# Nanobody variants against a Micromonosporaceae anti-sigma factor antagonist

The target is an anti-sigma factor antagonist from Micromonosporaceae.

Target sequence: MTEQPATSLDRDDGTVTVRLHGEVDVLTVDEVRMALAEAIRSRPASVVVDLADLTFIDSTGLGAIVFGFQRAREADIAFALARPPAGIHRLLVLSGVLEVIKLSA

Starting nanobody, numbered sequentially along the chain: EVQLVESGGGLVQAGGSLRLSCAASGFTYDYYKTYWYRQAPGKQRVVVASIGESGISKYSNSVKGRFTISRDNAKNTVYLQMNSLKPEDTAVYYCARSELTDEGFTEHWGQGTQVTVSS

A model of the two together, with the target as the first chain:
């Protein structure tokens, strides 16, 4: 089975967008942690986690996103989620993540 | 009422092969993944492989190329084919299932099956 990268980064005028791809689980979550750490290290005005291409995420993956949010908050970097597919959106609601991390318009 | 039952462990010489089975029963949720973990004596439990509903499989670097996870939906069974076994693969192997329920993520574990690889 051909393996695709779980993340990609895009930088545009003070915003770093971290796009998640495919299935994020305990075996690929370190890639997500590394991408978020790199995004925050560059000290942008904001980080956006784009979920449009995400097909699955487990509790470990959600934990990595929340940890990234906490690191961004400590560095005074804005942090938001964007474009969750319907199934992922429901998961974000049930898990309580949207009570802590906002969706970008 | 939900249950994961591992089987297929045993003693094998280095270079040999084993196939583990994980039979699942009683599960009704459709947002989940199935995993194999292992725990060597005195060590923490670590993930070895995963397989999702789509059939996409993933592996830890330590087993990539030697182990294959697969599933048979008709039997509700996930397999771990272990080839080119090394003494370092000696561990209790656990089947685990992480699923999204109405109350959030729930993890289920089997009782484990011992794999011992002699040099």
């Amino acid at each position: 089975m051909t393996e695709q990268p779980a993340t990609s980064l895009d930088r545009d005028d003070g915003t770093v967008t971290v796009r998640l791809h495919g299935e994020v689980d305990v075996l690929t979550v370190d890639e997500v942690r590394m991408a978020l750490a790199e995004a925050i290290r560059s000290r942008p005005a904001s980080v956006v986690v784009d979920l449009a291409d995400l097909t699955f995420i487990d509790s470990t993956g959600l934990g990595a996103i929340v940890f990234g949010f906490q690191r961004a908050r400590e560095a005074d970097i804005a942090f938001a989620l964007a474009r969750p597919p319907a199934g992922i959106h429901r998961l974000l609601v049930l898990s309580g993540v949207l009570e802590v991390i906002k969706l970008s318009a | 009422e939900v249950q994961l039952v591992e089987s297929g462990g045993g003693l094998v010489q280095a270079g040999g092969s084993l196939r583990l089975s994980c039979a699942a029963s009683g599960f009704t949720y459709d947002y989940y993944k199935t995993y194999w973990y292992r725990q060597a004596p005195g060590k923490q439990r670590v993930v070895v492989a995963s397989i999702g509903e789509s059939g996409i499989s993933k592996y830890s670097n330590s087993v990539k190329g030697r182990f294959t996870i697969s599933r048979d939906n008709a039997k509700n069974t996930v397999y771990l084919q272990m080839n080119s076994l090394k003494p370092e693969d000696t561990a209790v192997y656990y089947c685990a299932r992480s699923e999204l329920t109405d109350e959030g993520f729930t993890e289920h574990w089997g009782q484990g099956t011992q794999v011992t690889v002699s040099s």

Every structure and effect described here comes from a computational prediction of the interface, and none has been measured.

## 1. D102G

The first candidate carries D102G in the binder's CDR3, where the aspartate forms a salt bridge with target R90. Predicted binding is far weaker than for the starting design, which remains the running best.

The glycine variant cannot be placed reliably on the target. Losing the charge pair is a likely cause, and glycine's flexibility may also loosen the loop.

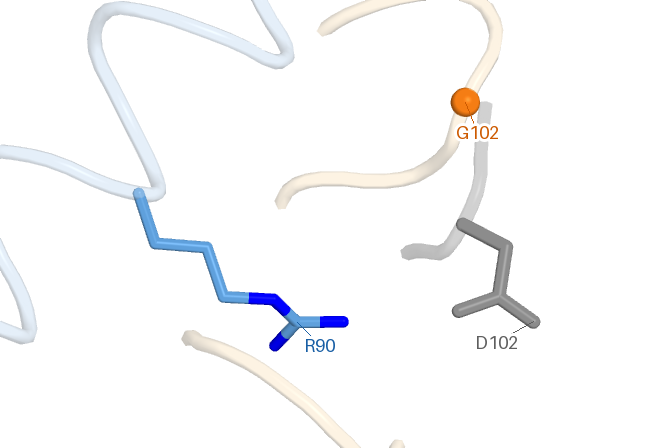
D102G beside target R90, with the old side chain in gray, the new residue in orange and the target in blue. The close-ups each come from a single predicted structure, whose polar contacts are dashed; the text follows the consensus of the predictions, so the two can differ.

## 2. Y31L

In CDR1, binder Y31 rests against target F56 and L91 and hydrogen bonds to the backbone of target I57. The substitution Y31L is predicted to diminish binding greatly, so the tyrosine stays.

No dependable pose emerges. Leucine is hydrophobic but shorter, with neither a ring nor a hydroxyl, which suggests that a greasy side chain alone does not satisfy this site.

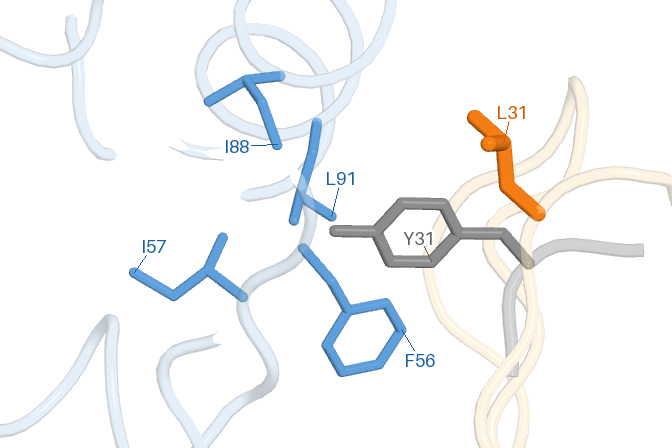
Y31L with target F56, I57, I88 and L91.

## 3. I56K

I56K puts a lysine in the binder's CDR2, replacing an isoleucine that lies against target E23. Predicted binding is weaker, and the substitution is dropped.

The lysine only grazes E23 and forms no salt bridge. Binder S54 also loses its hydrogen bond to E23, and binder K58 no longer packs against that glutamate. An opposite charge nearby is apparently a poor trade for a branched side chain that helps hold the local contacts together.

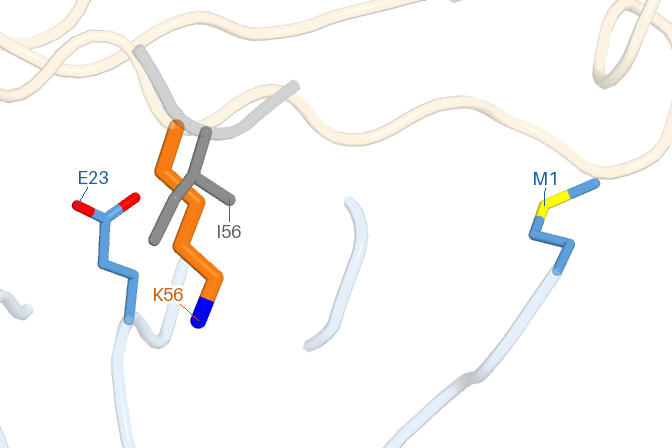
I56K with target M1 and E23.

## 4. G55W

Binder G55, in CDR2, has no consistent contact with the target. With G55W, predicted binding is much weaker, and the running best is unchanged.

The complex is too uncertain for contacts to explain the result. Glycine allows backbone angles that other residues disfavor, so tryptophan may distort the loop that presents its neighbors to target E23.

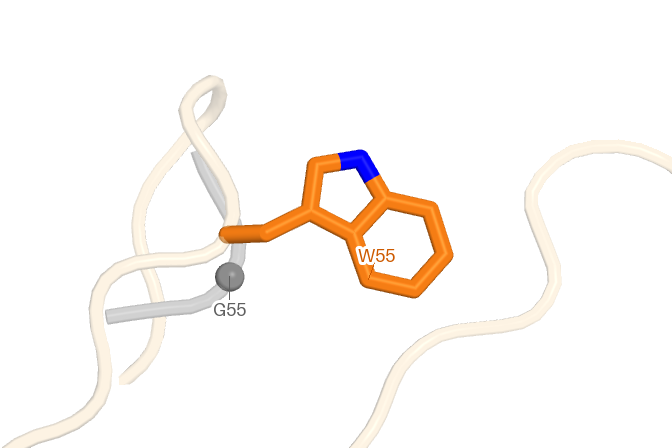
G55W, with no target residue near enough to be drawn.

## 5. Y31W

Y31W exchanges one aromatic residue for another where the binder's tyrosine meets target F56, L91 and the I57 backbone. The result is a large loss of predicted binding, so Y31 is retained.

There is no trustworthy pose to inspect. Tryptophan is wider and carries its hydrogen bond donor in a different place, so it probably cannot reproduce tyrosine's combination of packing and backbone bonding.

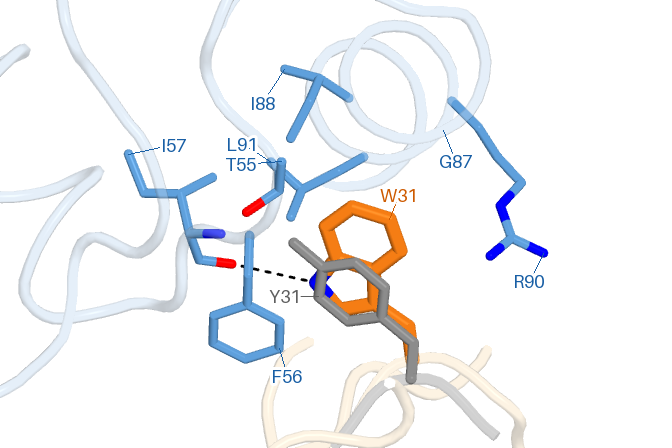
Y31W among target residues including F56, I57, I88 and L91.

## 6. S54K and T101F

This candidate combines S54K in CDR2 with T101F in CDR3. Binder S54 hydrogen bonds to target E23, while binder T101 just brushes target L94. Together the substitutions are predicted to diminish binding sharply, and neither is kept.

The binder's placement becomes uncertain. Each change puts a much larger side chain in a loop, so crowding is plausible, but the loss cannot be assigned to either one.

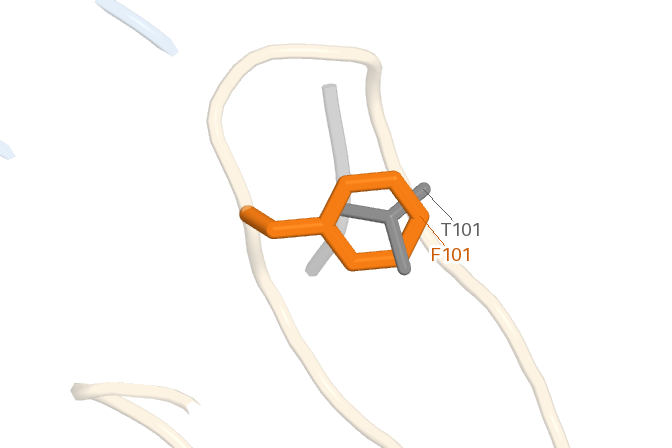
T101F with the old binder overlaid on the new pose and no target residue close enough to draw.

## 7. S54Y

S54Y alone changes the binder serine that hydrogen bonds to target E23. Predicted binding is far weaker than for the running best, which keeps its serine.

No reliable complex is obtained. Tyrosine also has a hydroxyl, but holds it much farther from the backbone on a bulky ring. A reasonable inference is that this position has room only for something small.

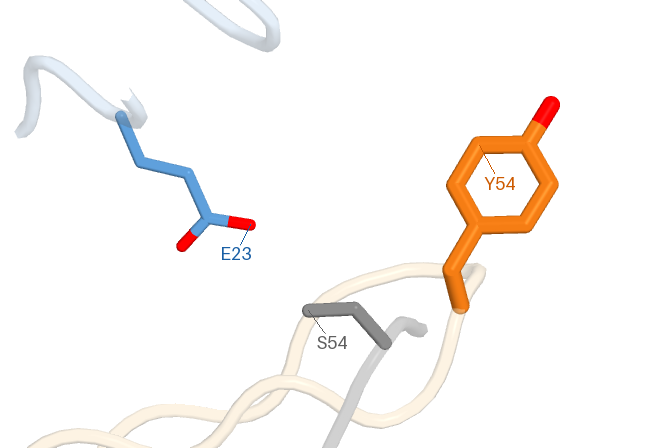
S54Y with target E23.

## 8. L100W

In CDR3, binder L100 sits against the target's helical residues L91 and L94. Enlarging it with L100W is predicted to diminish binding severely, and the candidate is set aside.

The pose is too doubtful to define new contacts. A hydrophobic residue suits these leucines chemically, but tryptophan's fused rings may be too large or the wrong shape for the space.

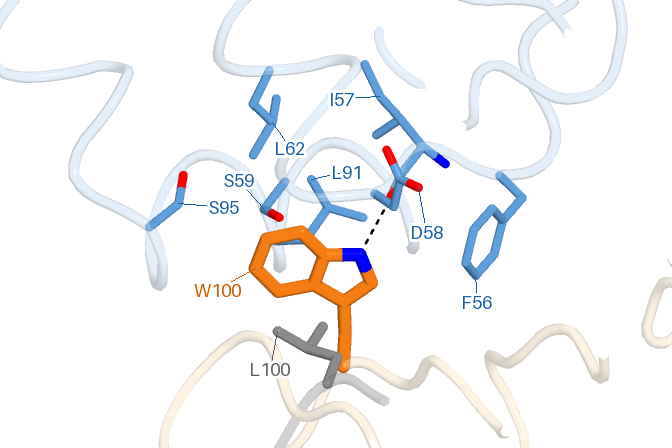
L100W with target residues including F56, D58, L62, L91 and S95.

## 9. K58H

K58H alters a well-connected CDR2 residue. Binder K58 forms a salt bridge with target D25, hydrogen bonds to the target E23 backbone, and lies along target E23, L27 and T28. Predicted binding is stronger, and this candidate becomes the running best.

Histidine keeps only the packing against L27 and T28, and binder S54 loses its hydrogen bond to E23, so the contacts alone do not explain the gain. Perhaps a compact ring fits this loop surface better, or costs less to immobilize than a long, flexible lysine.

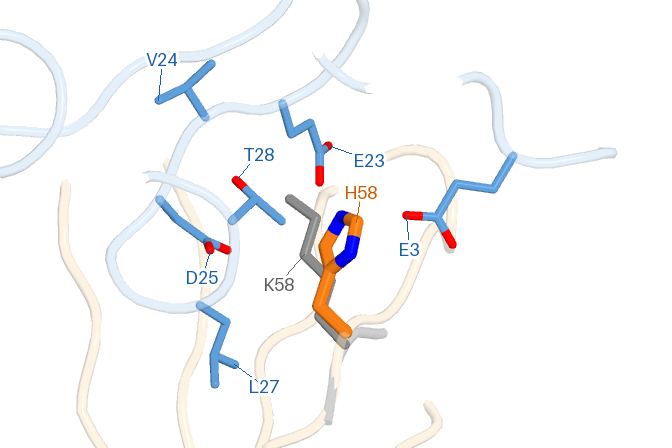
K58H with target residues including E23, D25, L27 and T28.

## 10. S98L

Binder S98, in CDR3, makes only glancing contact with target F56. S98L leaves predicted binding essentially unchanged, so the running best still carries K58H alone.

The leucine settles against target D58, while binder Y35 loses its hydrogen bond to that aspartate. The gain and loss may cancel, since a nonpolar side chain adds contact but offers a carboxylate no polar partner.

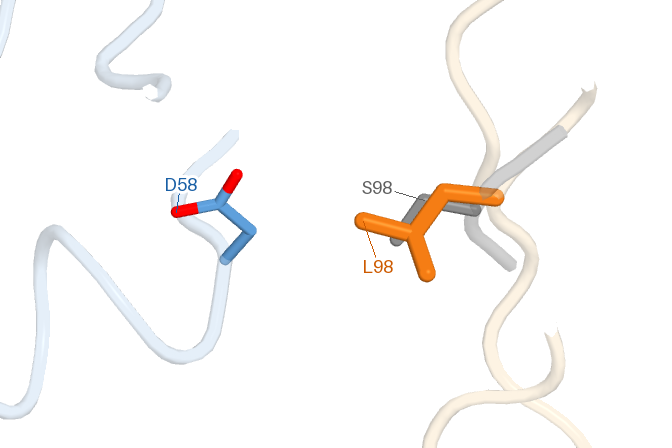
S98L with target D58.

## 11. Y31P and L100D

Here Y31P accompanies L100D. In the running best, binder Y31 contacts target F56 and I88 and hydrogen bonds to the I57 backbone, while binder L100 leans on target R90, L91 and L94. Predicted binding falls steeply, and both substitutions are discarded.

The variant has no well-defined position on the target. Proline cannot supply tyrosine's hydrogen bond, and aspartate brings a charge to a largely hydrophobic patch, even with R90 nearby. Either or both could be responsible.

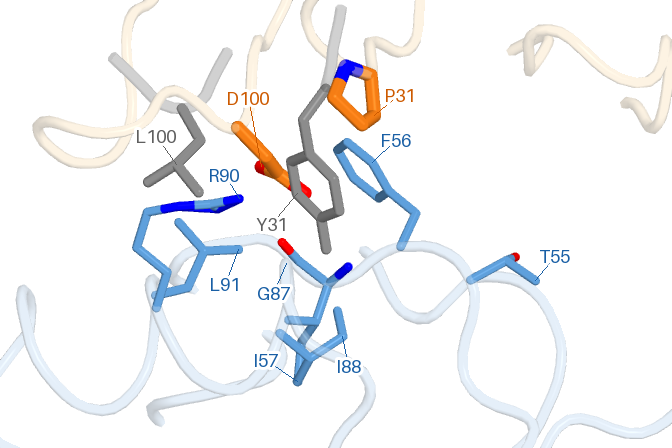
Y31P and L100D with target residues including F56, I57, I88, R90 and L91.

## 12. E107V

E107V replaces a glutamate in the binder's CDR3 that only skims target S59. The substitution is predicted to diminish binding and is not carried forward.

Valine makes no lasting contact with the target, but so small a change in contacts hardly explains the outcome. The glutamate may help indirectly, by supporting the shape of CDR3.

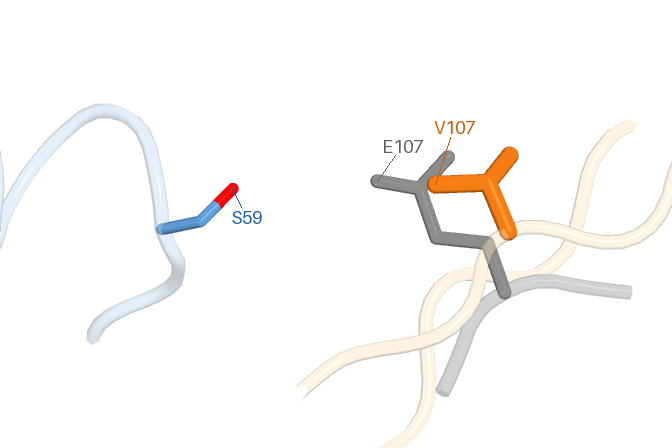
E107V with target S59.

## 13. Y31V and T101W

This candidate pairs Y31V with T101W. Binder Y31 engages target F56, I88 and the I57 backbone, and the backbone of binder T101 hydrogen bonds to target R90. Predicted binding is much weaker, leaving the running best as it is.

No credible pose results. Valine is probably too short to do tyrosine's job, in line with the leucine result. Tryptophan might also shift CDR3 away from R90, though its effect is not isolated.

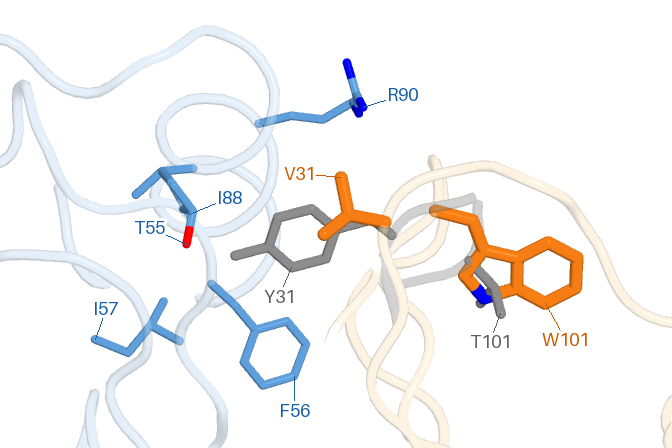
Y31V and T101W with target T55, F56, I57, I88 and R90.

## 14. Y31E

Y31E places an acid where the binder's tyrosine meets target F56 and I88 and bonds to the I57 backbone. A large drop in predicted binding follows, and the tyrosine is kept.

The modelled arrangement is unreliable, so the reason is an inference. A carboxylate is costly to bury against hydrophobic residues, and it cannot donate a hydrogen bond as the tyrosine hydroxyl can.

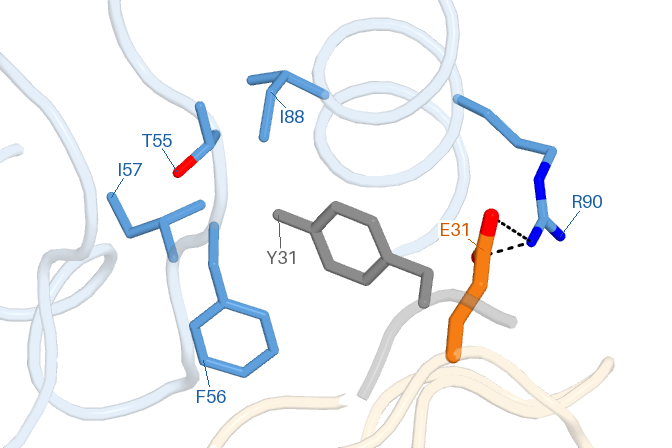
Y31E with target T55, F56, I57, I88 and R90.

## 15. L100F and F105W

L100F and F105W both enlarge hydrophobic residues in CDR3. Binder L100 touches target R90, L91 and L94, and binder F105 touches target F56, D58 and L91. The pair is predicted to boost binding, and both join K58H in the running best.

F100 lies against target L91 and L94, and W105 covers target D58, S59 and L91. Binder Y31 gives up its contact with target I88. The larger rings may fill the space around L91 more completely, with phenylalanine fitting at position 100 where tryptophan seems too big. Neither substitution is tested alone, so the credit belongs to the pair.

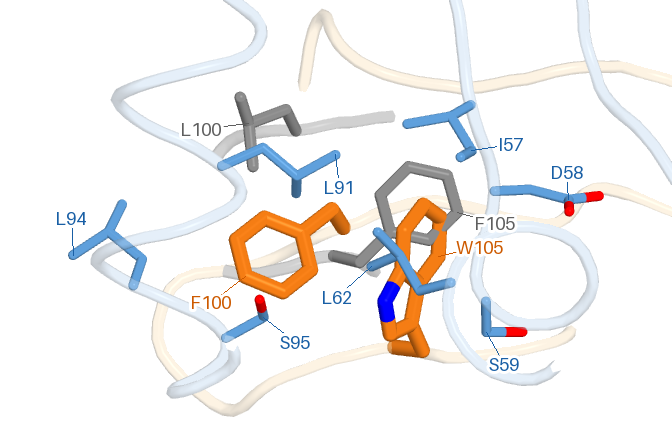
L100F and F105W with target residues including D58, S59, L62, L91, L94 and S95.

## 16. S98E

In the running best, binder S98 has no persistent contact with the target. With S98E, predicted binding is stronger, and the substitution is carried forward.

The glutamate hydrogen bonds to both the backbone and the side chain of target S59, and binder H58 gains a hydrogen bond to target D25. E98 also sits near the like charge of target D58, but the new bonds appear to outweigh any repulsion. S59 lies at the start of a helix, where exposed backbone NH groups often welcome a carboxylate. Leucine, tried here in an earlier background, has no side-chain group for such bonds.

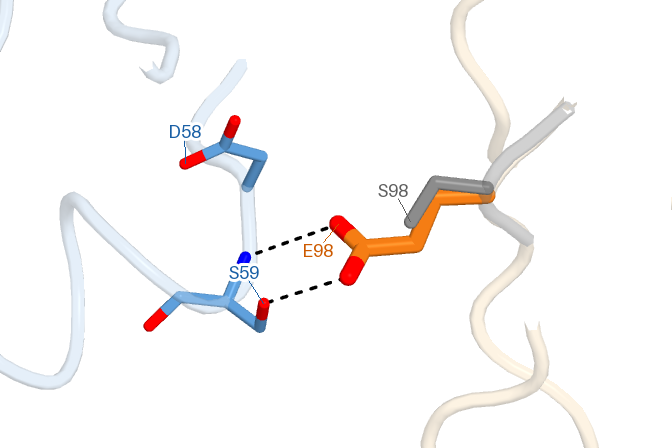
S98E with target D58 and S59.

## 17. Y31Q and I56S

Y31Q and I56S introduce polar side chains into CDR1 and CDR2. Binder Y31 rests on target F56 and L91 and bonds to the I57 backbone, while binder I56 lies against target E23. Predicted binding is far weaker, and neither substitution is adopted.

Q31 makes no stable contact, and S56 scarcely reaches E23. Binder S54 loses its hydrogen bond to E23, and binder H58 loses both its E23 packing and its bond to target D25. Both loops appear to lose their grip, although each substitution's share cannot be separated.

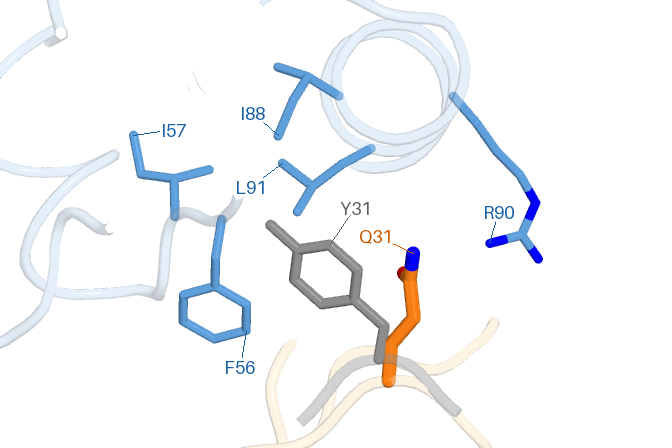
Y31Q with target F56, I57, I88, R90 and L91.

## The overall best design

Candidate 16, carrying K58H, S98E, L100F and F105W, is the best of the series. Its predicted binding is far stronger than that of the starting design, and its interface is modelled with confidence.

Final sequence: EVQLVESGGGLVQAGGSLRLSCAASGFTYDYYKTYWYRQAPGKQRVVVASIGESGISHYSNSVKGRFTISRDNAKNTVYLQMNSLKPEDTAVYYCAREEFTDEGWTEHWGQGTQVTVSS

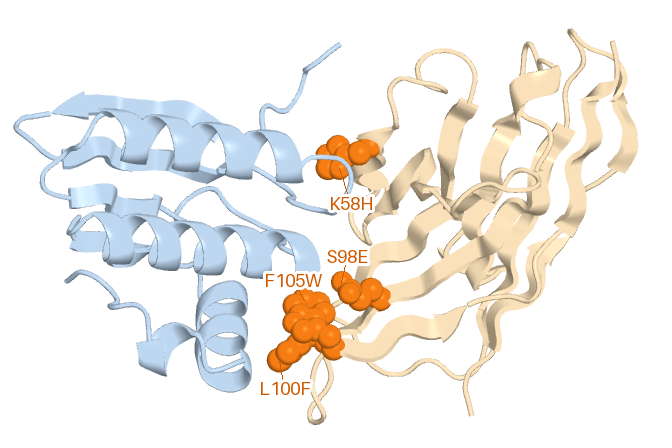
The whole final complex, with the target in pale blue, the binder in pale orange and the side chains that differ from the start as orange spheres.

## What this target wants from a binder

On the target's hydrophobic surface, the predictions favor aromatic side chains of particular sizes. Tyrosine at binder position 31 combines packing against target F56 and L91 with a hydrogen bond to the I57 backbone, and every candidate that replaces it has much weaker predicted binding. Binder F100 and W105 are favored as a pair, sharing target L91 and together reaching D58, S59, L62, L94 and S95.

Along the target loop from E23 to T28, the favored design mixes polar partners with close packing. Binder K33 forms salt bridges with target E23 and D25, while binder S50 and S54 supply hydrogen bonds and binder Y35, V47 and I56 supply packing. Y35 also bonds to target D58. Histidine is preferred to lysine at binder position 58. K33, Y35, V47 and S50 are never varied, so their importance rests on modelled contacts alone.

In the binder's CDR3, the predictions also favor well-placed acids: E98 for target S59, D102, which pairs with target R90 in the starting design, and E107, whose role may be indirect.

They disfavor tryptophan at binder position 100, bulky residues at 54 or 55, lysine at 56, glycine at 102 and valine at 107. As binder G55 and E107 suggest, a residue with little direct contact is not necessarily free to change.